# A nanobody against a bacterial DUF5615 protein

The surface this nanobody covers is a largely hydrophobic strand near the C-terminus of a bacterial DUF5615 domain-containing protein, together with the helices and loops beside it. Every structure and binding effect we discuss is predicted by computation, and none is measured in the laboratory.

Here is the target: MKLLLDENLSPKLPNRLSDLFPNSLHVRDVGMKATIDPIVWDYAKDNDLMIVSKDADMHDLSLVFGNPPKVIWFRLGNCSTLEIENLLRREFSAIKLFYEDENLSLLALS

And here is the starting nanobody: DVQLVESGGGLVQPGGSLRLSCAASGFALSDYAAGWFRQAPGKEREFIGSISPDGSIIFYAVSEKGRFTISRDNSKNTLYLQMNSLRPEDTAVYYCAAGTLERLRFVPDYWGQGTLVTVSS

Predicted complex (target, then binder):
């Protein structure tokens, strides 16, 4: 399972999570600036990446750009990079089952 | 005696919004995962999404495409479905259910009777 972390998350997260989510990327790693850009969504779709974001507009963006890609949305208010890392690690089994389920498009975590 | 009762259905214009409620009685909804389904006339019942007992995990089906939001208020023993940007294709009877998450698959044990939502100009 590979993640594409949005611009509002730490670019250090892909390396920190490489044990559970190898080959994950940050939008900066692929020369992109923001998940509102349709190119980011096409890249995630074409490369089997799940988009990870804490953006409040994620429902609206998922509606516009479709599924795939699947989206993991953090419904946390103010949160640290460590809290995001810990939540992804804690919910790894849930994320794996979400990834494998063809009928699910959005996973909201809090 | 376990009961789930949906409310908030009705007639709405395309592009409109509705908030459905599902009130549980005879049991604590906080002990159960919960979810929403819908059934249009002559079609199979369709999964919309589900929410864990404490509300920390929510799953949404591909078909809803980001227009619906599931929430729960365990202090009021109630499940909610906020529906936005409604289209005529959303016309259906909407059902709530309470049950379990088995390997993140929602398994309904109890069903409500349903509330009709009609989206038409």
């Amino acid at each position: 399972m590979k993640l594409l972390l949005d611009e509002n998350l730490s670019p250090k997260l892909p390396n920190r999570l490489s044990d559970l989510f190898p080959n994950s990327l940050h939008v900066r790693d692929v020369g992109m600036k923001a998940t509102i850009d349709p190119i980011v969504w096409d890249y995630a779709k074409d490369n089997d990446l799940m988009i990870v974001s804490k953006d409040a507009d994620m429902h609206d963006l998922s509606l516009v750009f479709g599924n795939p890609p699947k989206v993991i949305w953090f419904r946390l208010g103010n949160c640290s990079t460590l809290e995001i890392e810990n939540l992804l690690r804690r919910e790894f089994s849930a994320i794996k089952l979400f990834y494998e389920d063809e009928n699910l498009s959005l996973l909201a975590l809090s | 005696d376990v009961q789930l009762v949906e409310s908030g259905g009705g007639l709405v214009q395309p592009g409109g919004s509705l908030r459905l409620s599902c009130a549980a009685s005879g049991f604590a909804l906080s002990d159960y995962a919960a979810g929403w389904f819908r059934q249009a006339p002559g079609k199979e019942r369709e999964f919309i999404g589900s929410i864990s007992p404490d509300g920390s995990i929510i799953f949404y089906a591909v078909s809803e495409k980001g227009r619906f939001t599931i929430s729960r208020d365990n202090s009021k023993n109630t499940l909610y479905l906020q529906m936005n940007s409604l289209r005529p294709e959303d016309t259906a009877v909407y059902y709530c259910a309470a049950g379990t998450l088995e390997r993140l698959r929602f398994v309904p044990d109890y069903w409500g009777q349903g509330t009709l939502v009609t989206v038409s100009s």

Numbering runs sequentially along each chain, without an antibody scheme. At the start, the binder's CDR2 and following framework lie along the target strand, where binder Ser56, Ile58 and Tyr60 form backbone hydrogen bonds. CDR3 meets a neighbouring helix. Each candidate is made from the running best and compared with it.

## CDR2 and CDR3 along the strand and helix

We begin with binder Ser56 to His, Ile58 to Pro and Leu104 to Phe, which together are predicted to weaken binding. Beforehand, Ser56 and Ile58 bond to the backbone of target Ser110 and Ala108, and binder Leu104 rests on target Ala94 and Leu97. Afterwards, the nanobody cannot be placed reliably. Proline lacks a backbone NH and may disrupt strand pairing, but we cannot separate the changes.

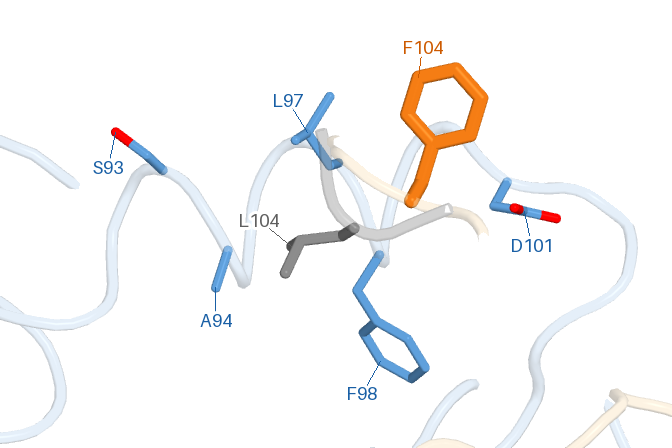
Binder Leu104 to Phe is laid onto the earlier pose, with the old side chain gray, the new one orange and target residues, including Ala94 and Leu97, blue. Throughout, dashed lines are the polar contacts of just the one model drawn; the text follows the consensus of the predictions, so the two can differ.

Changing binder Ser52 to Asn leaves predicted binding about the same. Neither side chain at this CDR2 position keeps in contact with the target, which probably explains the indifference.

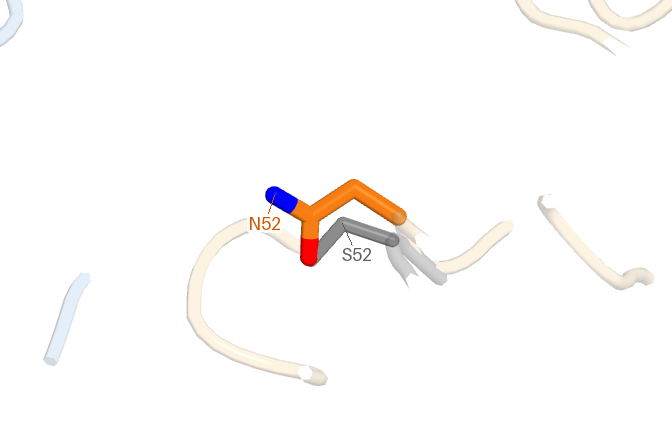
Binder Ser52 to Asn appears with no target residue close enough to draw.

Binder Leu104 to Thr is predicted to strengthen binding. This CDR3 residue gives up target Ala94, keeps Leu97 and picks up the target's own Leu104. The shorter side chain may settle more comfortably against those leucines. This candidate becomes the running best.

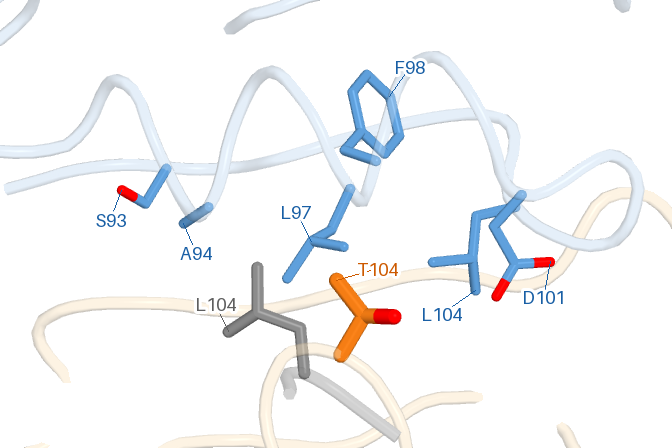
Binder Leu104 to Thr is shown with target Ala94, Leu97 and Leu104.

Next come binder Gly55 to Lys, Ile58 to Tyr and Arg103 to Ser, for a large predicted loss. In the running best, the Gly55 backbone bonds to target Arg75, Ile58 lies against target Ala108, and Arg103 against target Leu97. The candidate has no dependable bound arrangement. Lysine near an arginine could be repelled, and tyrosine could crowd the strand, though neither is tested alone.

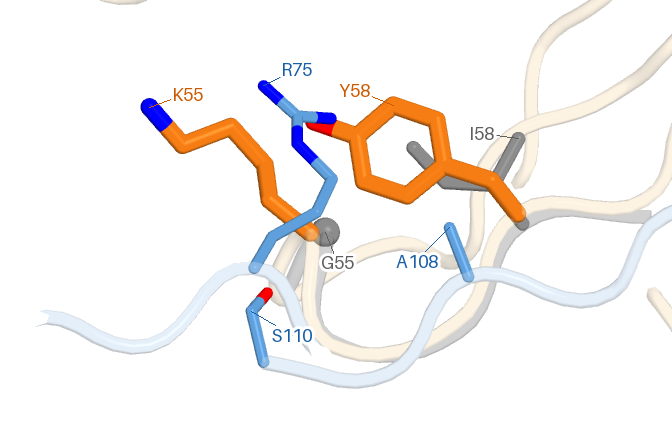
Binder Ile58 to Tyr and Gly55 to Lys appear with target Arg75, Ala108 and Ser110.

Combining binder Ile57 to Val, Arg103 to Asp and Thr104 to Gly is expected to enhance affinity. Val57 keeps the contacts with target Glu91 and Leu109, and Asp103 still meets target Leu97. Gly104 only grazes target Leu97 and Leu104, while the binder's framework Phe47 now reaches the latter. Trimming side chains may let the surfaces settle together, but no single change earns the credit. All three carry forward.

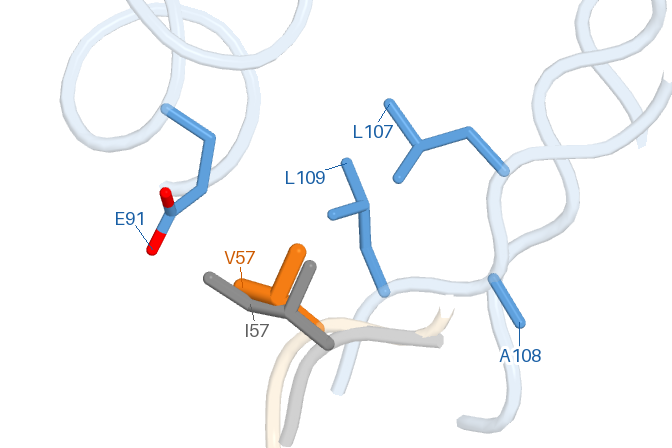
Binder Ile57 to Val is shown among target Glu91, Leu107, Ala108 and Leu109.

## Around the helix face and the CDR2 turn

Binder Arg105 to Trp gives a predicted loss. The CDR3 arginine only brushes target Asp101, whereas tryptophan lies against both Asp101 and Leu97, and binder Lys65 gains contact with target Leu63. Perhaps losing a positive charge near the aspartate costs more than the added packing returns.

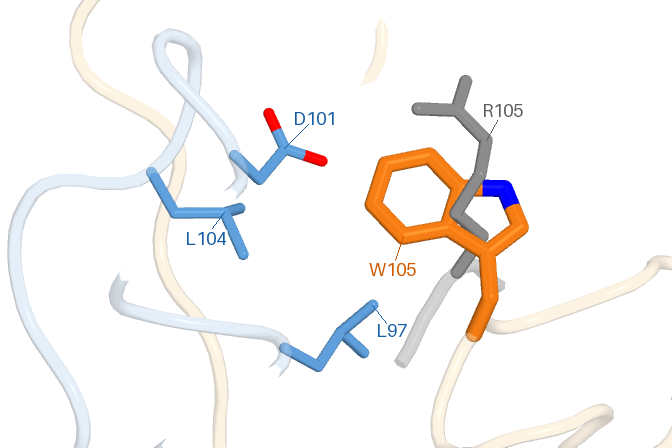
Binder Arg105 to Trp appears beside target Leu97, Asp101 and Leu104.

In CDR2, binder Asp54 to Ser is predicted to weaken binding greatly. Neither residue holds a steady contact with the target, so the contacts do not explain this result.

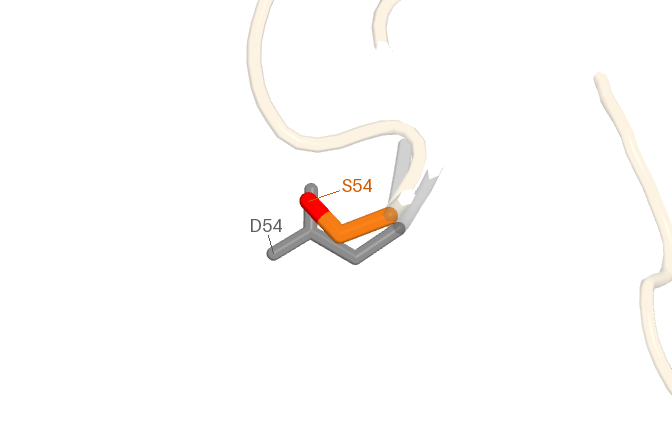
Binder Asp54 to Ser is shown with no target residue within drawing range.

Together, binder Phe59 to Lys, Asp103 to Val and Gly104 to Trp are expected to reduce affinity sharply. Phe59 normally nestles among target Phe98, Leu104 and Leu107, with the two CDR3 positions near target Leu97. No convincing complex emerges for this candidate. A charge in that hydrophobic patch is a plausible cause, although the CDR3 changes may contribute.

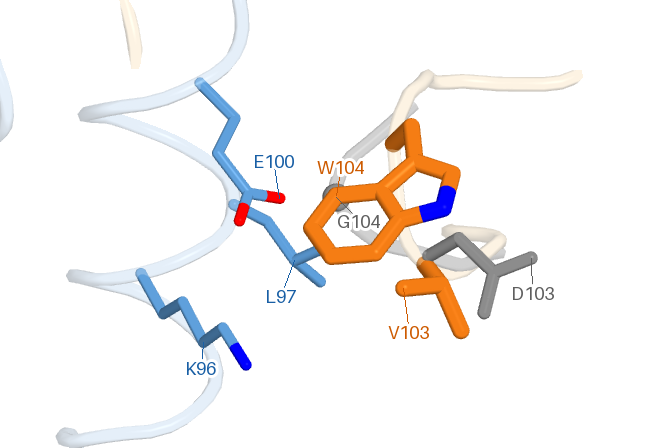
Binder Gly104 to Trp and Asp103 to Val are laid onto the earlier pose near target Lys96, Leu97 and Glu100.

## Side chains on the paired strand

With binder Ile58 to Gln, we see a predicted loss. Glutamine preserves the backbone bond and packing with target Ala108 and adds a hydrogen bond to target Arg75. However, binder Gly55 loses its own bond to that arginine, so the new interaction may be a poor trade.

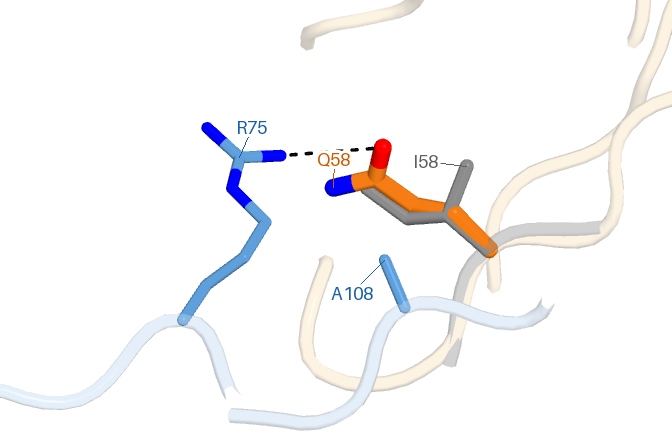
Binder Ile58 to Gln is shown with target Arg75 and Ala108.

Next door, binder Val57 to Ser brings a large predicted loss. Valine sits against target Glu91 and Leu109, while serine merely skims them and their neighbours. Binder Phe47 also loses target Leu104. Since both isoleucine and valine pack here, the site seems to need hydrophobic bulk.

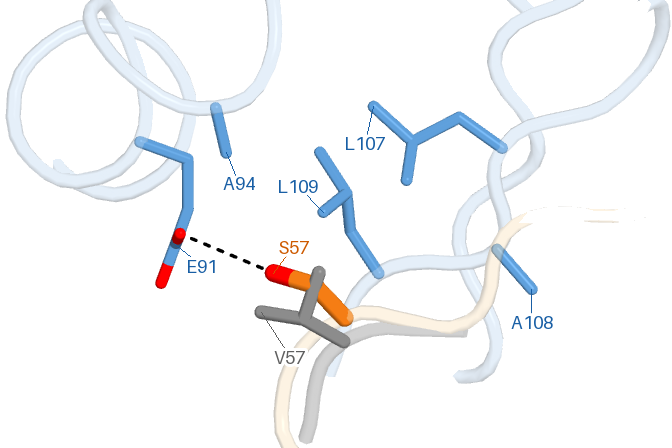
Binder Val57 to Ser appears with target Glu91, Leu107, Ala108 and Leu109.

Binder Ile58 to Phe, on its own, is predicted to weaken binding severely. Isoleucine both pairs with and packs against target Ala108, but with phenylalanine the nanobody's placement becomes uncertain. Hydrophobicity alone is apparently insufficient, and the ring may fit poorly where a compact, branched side chain supports the strand.

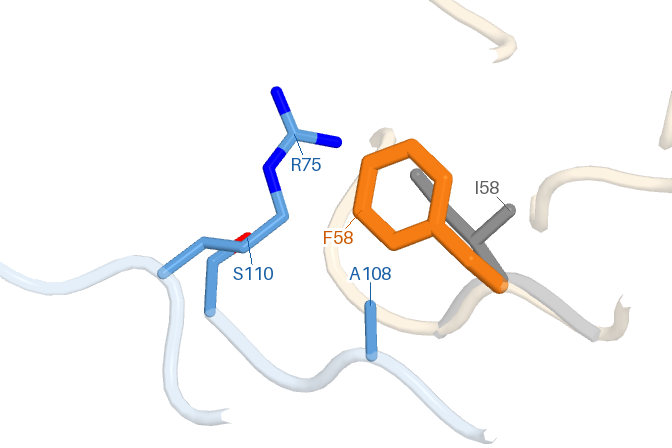
Binder Ile58 to Phe is shown near target Arg75, Ala108 and Ser110.

## The helix and the end of the strand

Back in CDR3, binder Gly104 to Tyr yields a predicted gain. Where glycine hardly reaches target Leu97 and Leu104, tyrosine lies against Ser93 and Ala94 on the target helix. Those small residues plausibly leave a shallow surface for a ring to cover. Tyr104 joins the running best.

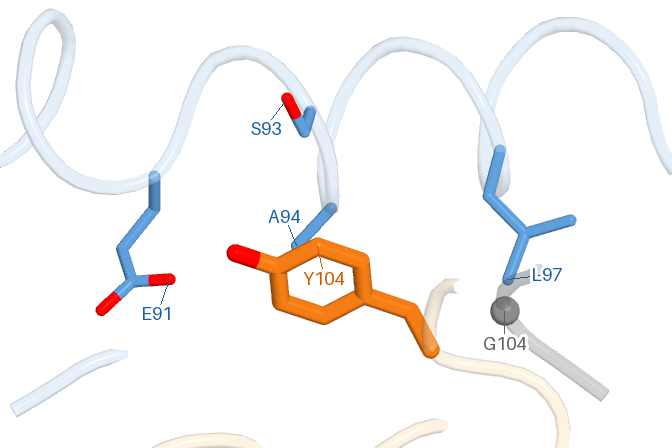
Binder Gly104 to Tyr appears with target Glu91, Ser93, Ala94 and Leu97.

Now take binder Val57 to Ile, Ile58 to Met and Asp103 to Trp, a combination expected to reduce affinity greatly. The changed positions keep their target partners, and tryptophan, like aspartate, scarcely meets target Leu97. Elsewhere, binder Gly55 loses its bond to target Arg75, and binder Phe59 loses target Ala94. This suggests a shift in how CDR2 sits, which we cannot assign to one change.

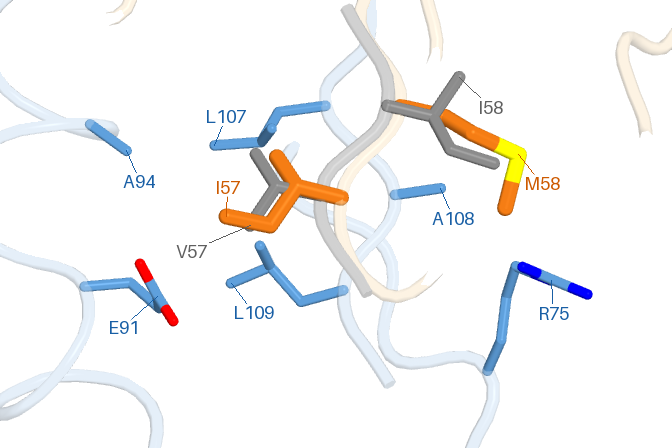
Binder Ile58 to Met and Val57 to Ile are shown with target Arg75, Glu91, Ala108 and Leu109.

Binder Ile58 to Leu, Tyr104 to His and Arg105 to Thr add up to a predicted loss. Leucine holds target Ala108 but lacks isoleucine's contact with Arg75. Histidine still covers target Ser93 and Ala94. Threonine only just reaches target Leu97, against which arginine rests, although binder Phe59 gains that contact. Thinner packing at binder positions 58 and 105 could be responsible.

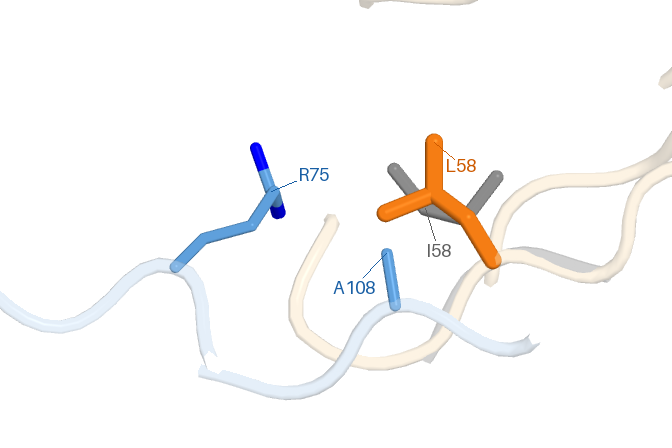
Binder Ile58 to Leu appears beside target Arg75 and Ala108.

Binder Ser56 to Thr makes no appreciable difference to predicted affinity. The backbone bond to target Ser110 persists, and threonine adds packing against that residue, apparently to little effect. The running best keeps serine.

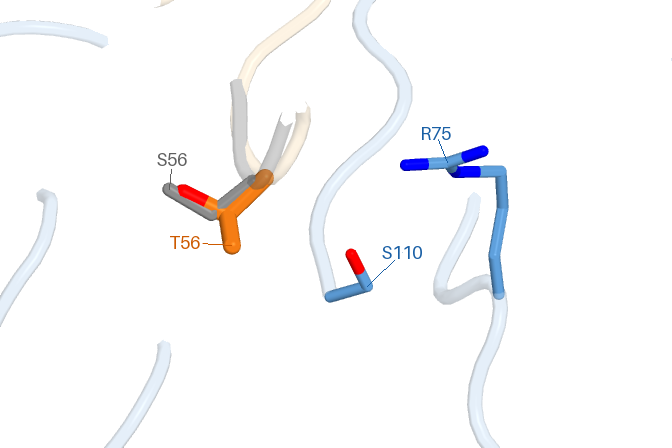
Binder Ser56 to Thr is shown with target Arg75 and Ser110.

Changing binder Ser56 to Asp, Ile58 to Phe and Arg105 to Val produces a large predicted loss. The original residues engage target Ser110, Ala108 with Arg75, and Leu97, respectively, and the candidate has no trustworthy pose to compare. Phe58 may be explanation enough, given its earlier effect alone.

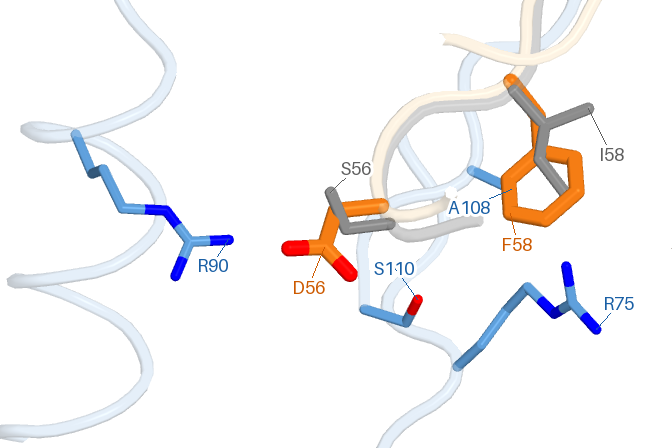
Binder Ile58 to Phe and Ser56 to Asp appear with target Arg75, Arg90, Ala108 and Ser110.

## The interface as a whole

The best design overall is the candidate that introduces Tyr104: DVQLVESGGGLVQPGGSLRLSCAASGFALSDYAAGWFRQAPGKEREFIGSISPDGSVIFYAVSEKGRFTISRDNSKNTLYLQMNSLRPEDTAVYYCAAGTLEDYRFVPDYWGQGTLVTVSS

It differs from the start by binder Ile57 to Val, Arg103 to Asp and Leu104 to Tyr. Together these give a large predicted gain and a confidently modelled interface.

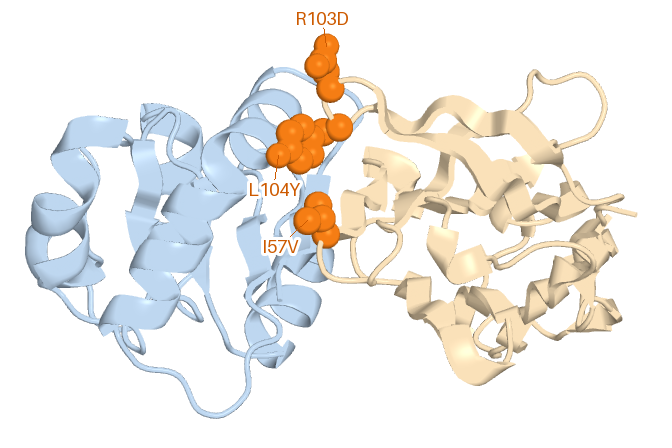
The final complex shows the target in pale blue and the binder in pale orange, with side chains that differ from the start as orange spheres.

So what does this target want? The predictions favor backbone pairing along target Asn103 to Ser110, supplied by binder positions 56, 58 and 60 to 62, with binder Gly55 bonding to target Arg75. The binder's framework extends the footprint, with Phe47 on target Leu104, and Lys65 and Arg67 around target Ser62 to Asn67.

On the binder strand, they favor a branched hydrophobic residue such as valine at 57, isoleucine at 58, and retaining Phe59 in the target's hydrophobic patch. In CDR3, they favor tyrosine at 104 against the helix and arginine at 105. Asp103 is compatible, though its own contribution is never isolated, and binder positions 52 and 56 tolerate the modest single changes tried.

The predictions argue against a small polar residue at binder position 57, a ring or glutamine at 58, tryptophan at 105 and, less certainly, a charge at 59. They also favor keeping binder Asp54, even though it makes no steady contact with the target.